# Reading the interface between a minibinder and FlgA

The surface that this binder covers is made of beta strands and their connecting loops. It offers a hydrophobic patch of phenylalanine, isoleucine and leucine, bordered by a glycine-rich loop, a polar edge and several arginines. It belongs to the flagella basal body P-ring formation protein FlgA from Paracoccaceae, and the binder is a helical protein of 72 residues.

Target sequence: MLRSLLMFAALVGAPALAGEVTARRTIPAGTVIVAADLAVSDGDAAALSSRDAMLGLEARRSIYAGRPVVPVDLGPPTLVRRNDVVSIRFKGGGLEIQTEGRALDAGGAGERIRVLNIDSRQPVSARVTAPGLVEIRR

Starting binder: DEVDPVVQAILALSPKQFKKVLKQLKKKFGEEEREDFELLKKYVKKPGEYPIEEVEPILKKFLEKLEEKEEQ

In silico complex, binder last:
Amino acid sequence: MLRSLLMFAALVGAPALAGEVTARRTIPAGTVIVAADLAVSDGDAAALSSRDAMLGLEARRSIYAGRPVVPVDLGPPTLVRRNDVVSIRFKGGGLEIQTEGRALDAGGAGERIRVLNIDSRQPVSARVTAPGLVEIRR
Amino acid sequence: DEVDPVVQAILALSPKQFKKVLKQLKKKFGEEEREDFELLKKYVKKPGEYPIEEVEPILKKFLEKLEEKEEQ
Repeated sequence: MLRSLLMFAALVGAPALAGEVTARRTIPAGTVIVAADLAVSDGDAAALSSRDAMLGLEARRSIYAGRPVVPVDLGPPTLVRRNDVVSIRFKGGGLEIQTEGRALDAGGAGERIRVLNIDSRQPVSARVTAPGLVEIRR
Repeated sequence: DEVDPVVQAILALSPKQFKKVLKQLKKKFGEEEREDFELLKKYVKKPGEYPIEEVEPILKKFLEKLEEKEEQ
């Protein structure tokens, strides 16, 4: 116990590299990142800018305390999960159709996912626009 | 080359849902395009007898005409 705490404290105490954003504490997968999760060196304007761009993004994998936080590990917050029932909205030229689908992929705002039309059992590709809502536009 | 995403989504509808699309189109176009409406109605009743290649251009034409009406 005591040996493990000392080793962990030593790792947490390591300074961040210049321009680097690091995890101040372990960030589990699925966490929406807040400022308290991230550490940067004082006076590092590039690292501060990178940190600010990361706020509100979701960790796509766990990031252990003291490790670098990089953009490839982050993405938009998940709004639709696999197997969710979603509303499919079709819009084009004043034509409006709304039906139900089942998500075949997970996705966050702006991401394209496959959705199965529940009534026809046909797959369509649609863009996530809100929790439980996908759209197909011209 | 690629099918219009809205046309593809309409072609993926159930017969009930497709009839709702036809109702909206008829409301917008009324007496115009009667021959095209009759083909779409036949497609809904017997989709295996009418290839997608005949139906797809008609749906695309209607969607384009809807956009023209919206601009007016």

All structures and outcomes here come from computational prediction, not from experiment. Every target residue discussed is numbered 90 or higher, so lower numbers belong to the binder.

At the start, binder Ala9, Leu13 and Val21 cover the patch formed by target Phe90, Ile97 and Ile136. Binder Gln17 and Gln24 supply hydrogen bonds, while Asp4 and Glu67 form salt bridges with target Arg138. Each mutant is compared with the parent sequence, meaning the best design so far.

## 1. S14T and V21L

With S14T and V21L, predicted affinity is essentially unchanged. Loop residue Thr14 adds target Ser120 to its Asp119 contact, and Leu21 in helix 2 reaches Leu95 as well as Ile97. Binder Gln17 loses its hydrogen bond to Thr99, perhaps offsetting these gains. Neither mutation is kept.

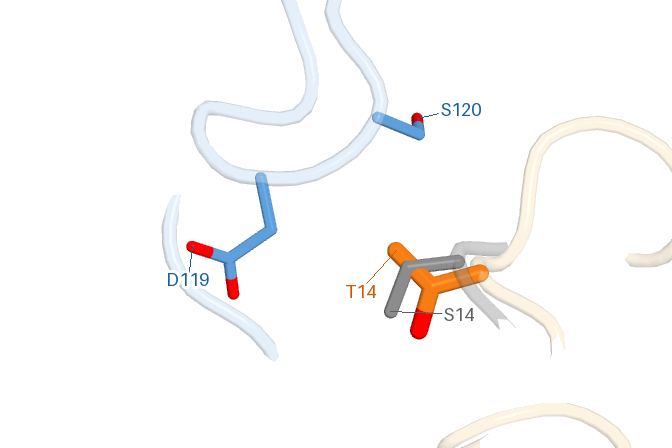
S14T beside target Asp119 and Ser120, with the old side chain gray, the new one orange and target residues blue. Each close-up shows one of several predicted models, with close polar atoms joined by dashes; some don't hold up in repeat predictions, and the text doesn't count them.

## 2. P5S, I10L and E67D

The mutant carrying P5S, I10L and E67D has about the same predicted affinity. In helix 1, Ser5 only grazes the target, as proline did, and Leu10 loses isoleucine's faint contacts. The shorter Asp67 in helix 4 still pairs with target Arg138, although Asp4 no longer does. The parent sequence stays.

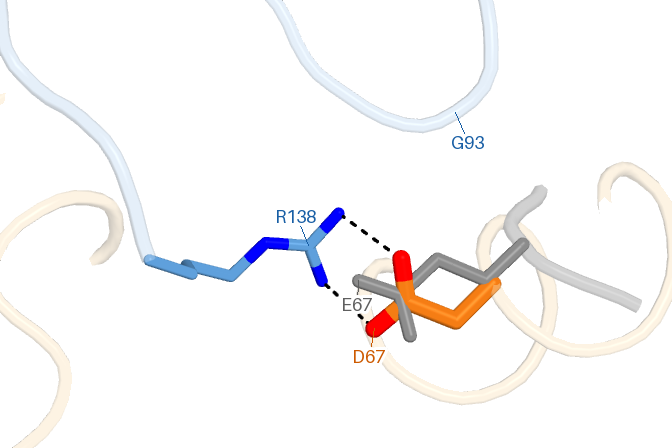
E67D with target Gly93 and Arg138.

## 3. V6F and P57R

Predicted affinity increases with V6F and P57R. Val6 touched only target Arg137 and Arg138, whereas the phenylalanine ring also reaches Phe90, Lys91, Gly92 and Ile136. Position 57 in helix 4 has no lasting target contact either way. Wider aromatic packing is the likelier cause, though the mutations are not separated. Both are carried forward.

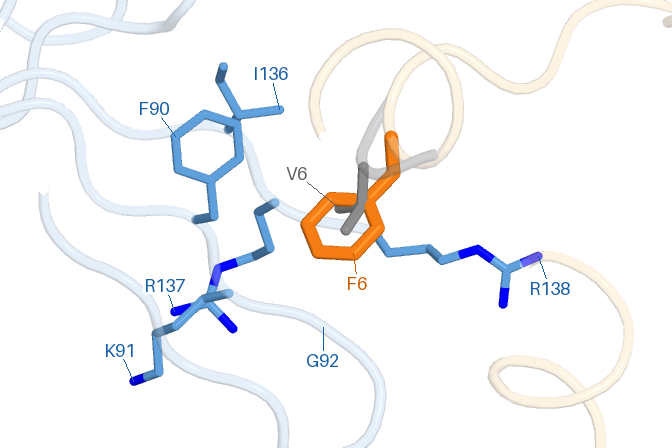
V6F among target Phe90, Lys91, Gly92, Ile136, Arg137 and Arg138.

## 4. L25Q

L25Q decreases predicted affinity and is discarded. This helix 2 position lies against target Leu95 before and after, but a polar amide is probably a poorer partner for leucine. Next door, binder Gln24 also loses its hydrogen bond to the Glu96 backbone.

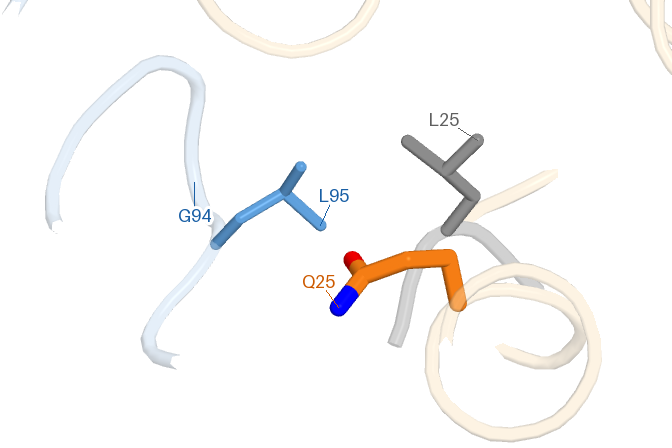
L25Q near target Gly94 and Leu95.

## 5. K45D

K45D leaves predicted affinity about where it was. Neither side chain at this helix 3 position makes a stable target contact, which probably explains why reversing the charge matters so little. The parent sequence keeps lysine.

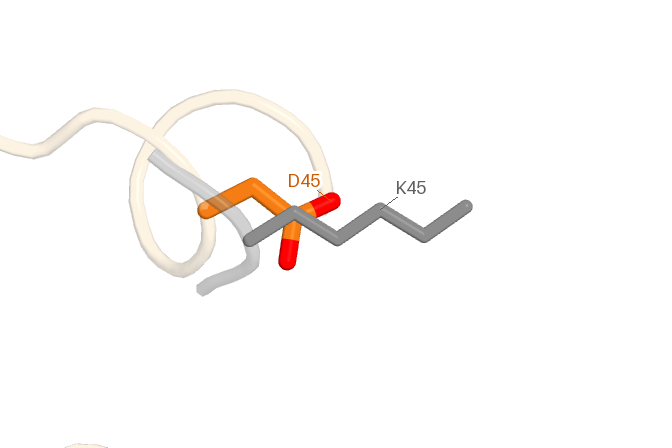
K45D, with no target residue near enough to be drawn.

## 6. Q24R and E64I

Together, Q24R and E64I decrease predicted affinity. Arg24 trades glutamine's hydrogen bond to the target Glu96 backbone for one to Gly94 and rests on Leu95, which binder Leu25 releases. Position 64 only brushes Arg138 in either form, so the rearrangement around position 24 is the more plausible cause. Both mutations are dropped.

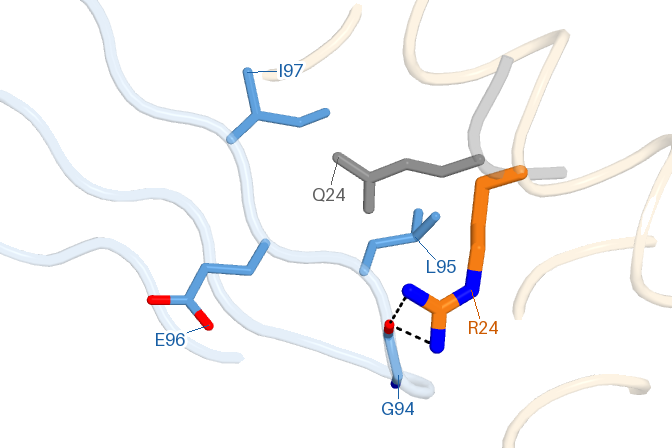
Q24R beside target Gly94, Leu95, Glu96 and Ile97.

## 7. A9G

With A9G, predicted affinity increases sharply. Ala9 in helix 1 packed against target Phe90 and Ile136, which glycine hardly touches. However, binder Ile10 now packs against Phe90 and Ile97, and Leu13 gains contact with Ile97. Glycine usually destabilizes a helix, but here removing a methyl group seems to let larger neighbors settle onto the patch. This mutant becomes the parent sequence.

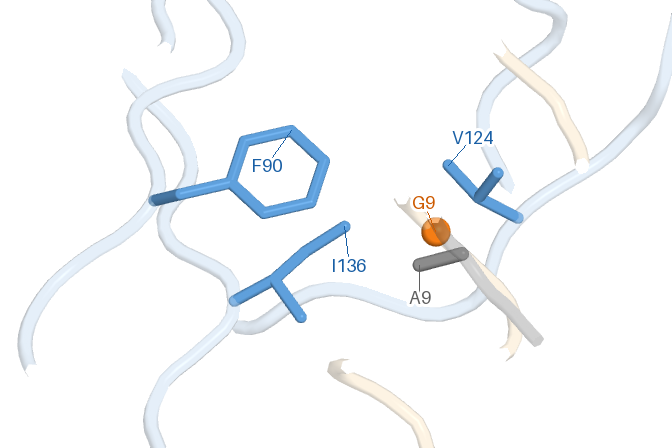
A9G facing target Phe90, Val124 and Ile136.

## 8. P5V, F6Q and Q24N

Combining P5V, F6Q and Q24N brings a large decrease in predicted affinity. Val5 gains packing on target Ile136, Arg137 and Arg138, but Gln6 retains only Phe90 from the ring's broad footprint. The shorter Asn24 loses the hydrogen bond to Glu96. Either loss could contribute, and none of the mutations is kept.

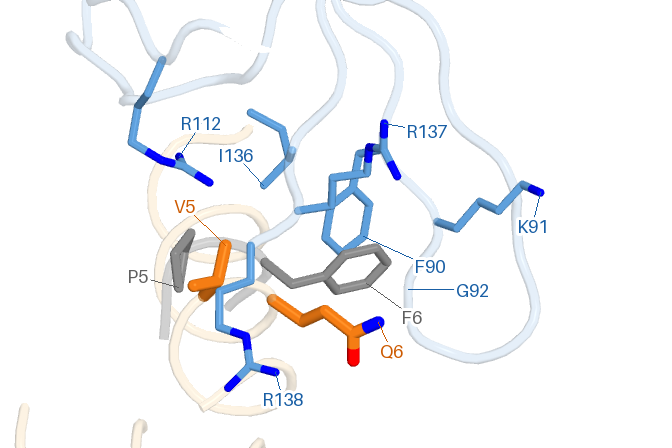
F6Q and P5V with target Phe90, Ile136, Arg137, Arg138 and nearby residues.

## 9. L13M

Predicted affinity decreases with L13M, so leucine stays. Methionine in this loop touches the same target residues, Phe90 and Ile97, but binder Ile10 loses Ile97, and Ser14 loses Asp119. Other contacts form along helix 2, so the explanation is uncertain. Branched leucine may simply fit better than a flexible chain.

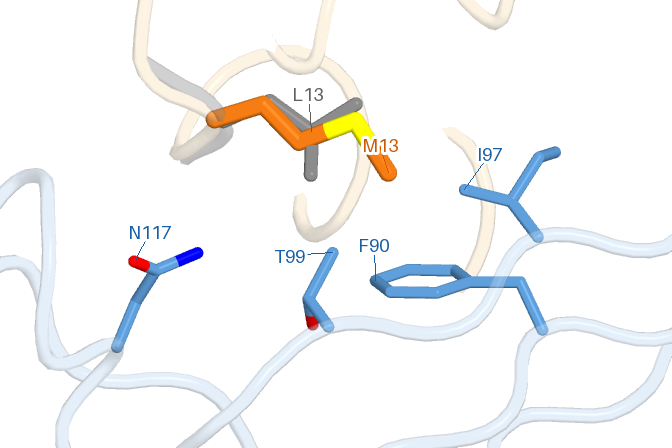
L13M with target Phe90, Ile97, Thr99 and Asn117.

## 10. V3L, P5N and F6Y

V3L, P5N and F6Y together increase predicted affinity. Leu3 reaches target Arg138, where valine had no lasting contact. Asn5 hydrogen-bonds to the Ser125 backbone, which proline's side chain cannot do, and Tyr6 preserves most of the aromatic packing. These gains apparently outweigh the loss of binder Asp4's salt bridge, though no single mutation can be credited. All three enter the parent sequence.

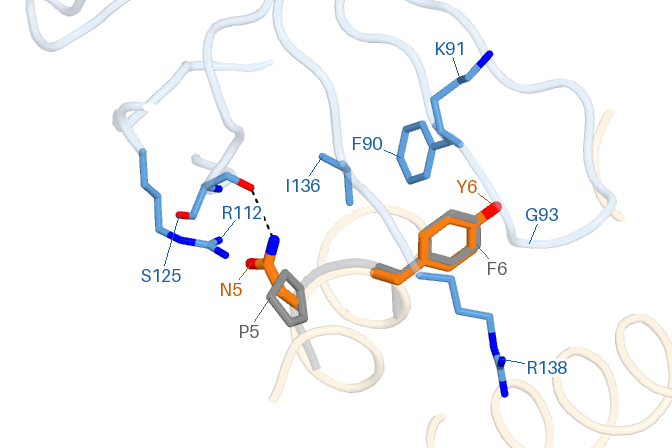
F6Y and P5N with target Phe90, Ser125, Ile136, Arg138 and nearby residues.

## 11. G9L, Q17M and E64D

For G9L, Q17M and E64D, predicted affinity decreases steeply. The binder can no longer be placed with confidence, so new contacts cannot be read. Leucine may crowd the space that Gly9 leaves beside target Phe90, and methionine cannot reproduce Gln17's hydrogen bonds to Thr99, Asn117 and Asp119. Glu64 was only marginally in contact. The mutant is discarded.

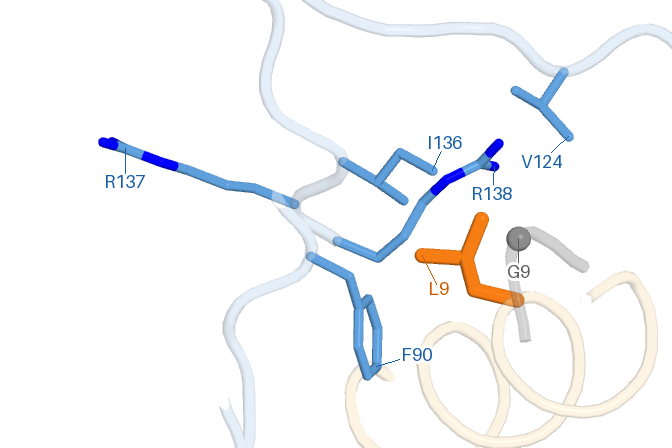
G9L with target Phe90, Val124, Ile136, Arg137 and Arg138.

## 12. Y6A and L63I

A large decrease in predicted affinity follows Y6A and L63I. Ala6 touches only target Arg137, giving up tyrosine's contacts with Phe90, Gly93, Ile136 and Arg138. In helix 4, Ile63 leaves Gly93 and just skims Arg137. Losing the ring probably matters most, and the parent sequence stays.

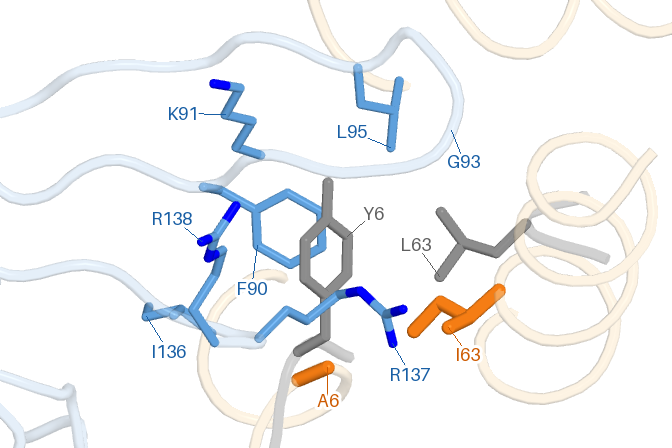
Y6A and L63I with target Phe90, Gly93, Ile136, Arg137, Arg138 and nearby residues.

## 13. Q24K

On its own, Q24K decreases predicted affinity. Lysine still hydrogen-bonds to the target Glu96 backbone but loses glutamine's packing against Leu95 and Glu96, and binder Ile10 slips off Ile97. The hydrogen bond alone appears insufficient, and a positive charge beside this glutamate does not compensate. Gln24 is retained.

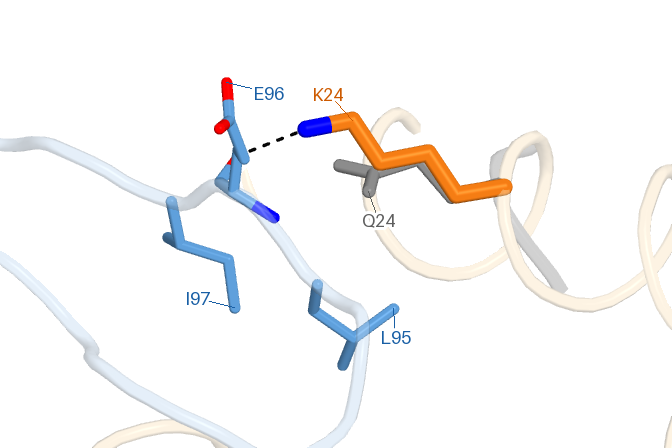
Q24K beside target Leu95, Glu96 and Ile97.

## 14. Y6M, G9A and Q24T

Predicted affinity decreases greatly with Y6M, G9A and Q24T, and none is kept. Met6 holds only target Phe90 and Ile136, while Thr24 touches Leu95 without bonding to Glu96. Ala9 packs against the patch again as binder Ile10 loses Phe90 and Ile97. This mirrors the A9G result, although all three mutations may contribute.

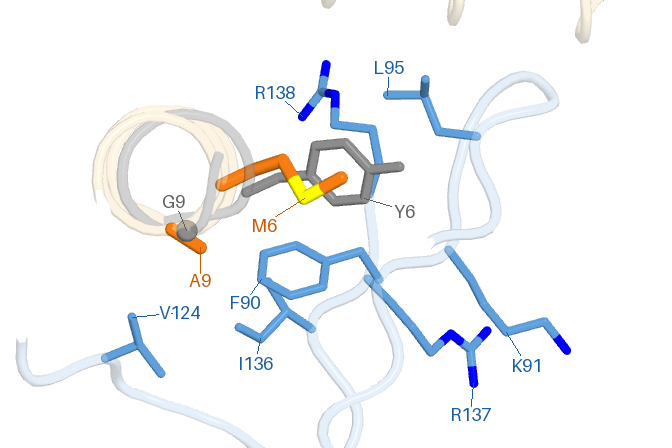
Y6M and G9A with target Phe90, Val124, Ile136, Arg137, Arg138 and nearby residues.

## 15. E2D and L25I

E2D and L25I make little difference to predicted affinity. At the start of helix 1, Asp2 keeps glutamate's salt bridge to target Arg112, loses the one to Arg127 and touches Arg138. Ile25 remains hydrophobic and, like leucine in the parent sequence, only grazes Leu95. Neither mutation is adopted.

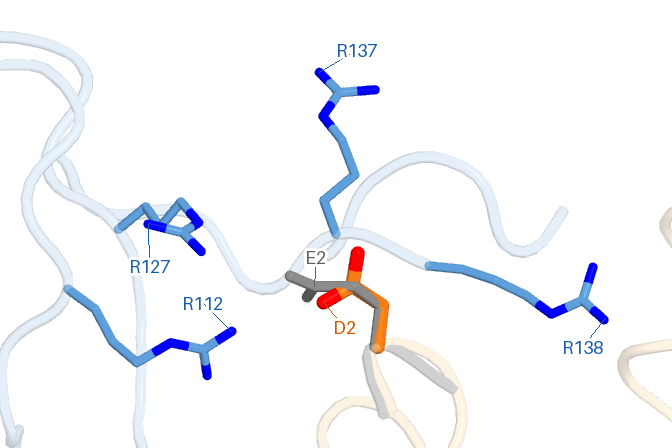
E2D among target Arg112, Arg127, Arg137 and Arg138.

## 16. A12I

With A12I, predicted affinity holds roughly steady. This helix 1 residue keeps its backbone hydrogen bond to target Ser120, adds one to Asn117, and packs against Asn117, Gln122 and Val124. Binder Gln17 meanwhile loses its bond to Asp119, which may cancel the benefit. Alanine stays.

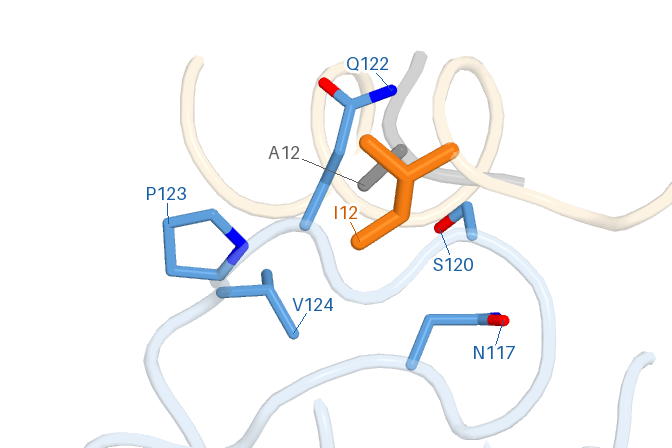
A12I with target Asn117, Ser120, Gln122, Pro123 and Val124.

## 17. L63E

L63E produces no clear change in predicted affinity and is not kept. Glutamate preserves the contact with target Gly93 and adds a salt bridge to Arg138. That arginine already pairs with binder Glu67, so another acidic partner may add little.

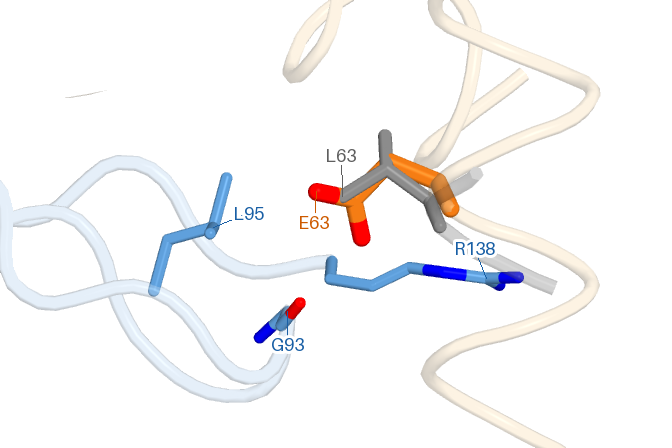
L63E near target Gly93, Leu95 and Arg138.

## What FlgA asks of a binder

The best design overall is mutant 10, which differs from the start by V3L, P5N, V6Y, A9G and P57R. Its predicted affinity is far higher than that of the starting binder, and its interface is modelled with confidence.

Final binder: DELDNYVQGILALSPKQFKKVLKQLKKKFGEEEREDFELLKKYVKKPGEYPIEEVERILKKFLEKLEEKEEQ

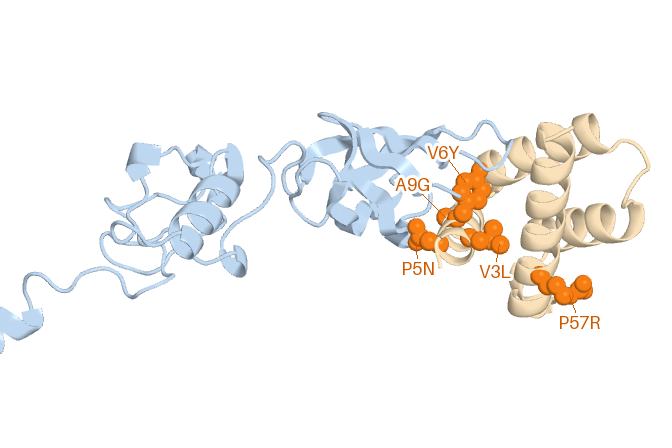
The final complex, with the target pale blue, the binder pale orange and side chains that differ from the start as orange spheres.

The predictions favor close hydrophobic packing over target Phe90, Ile97 and Ile136. On the binder, that means an aromatic ring at position 6, glycine at 9 to make room for Ile10, and leucine at 13, with hydrophobic residues at 21 and 25 toward Ile97 and Leu95.

Around this core, they favor glutamine at binder position 24, where it both packs and bonds to the target Glu96 backbone. Gln17 anchors the polar edge at Thr99, Asn117 and Asp119, though it is never varied alone. Leu3 and Asn5, introduced together with Tyr6, extend the interface to target Arg138 and Ser125. Acidic residues at binder positions 2 and 67 meet the target's arginines, but an extra salt bridge from position 63 or extra bulk at 12 brings no predicted gain.

The changes to avoid, according to the predictions, are removing the ring at 6, adding a side chain at 9, putting methionine at 13 or glutamine at 25, and replacing Gln24 with a basic or shorter residue. The evidence for the ring and for the shorter residues at 24 comes from combined mutations and is less certain.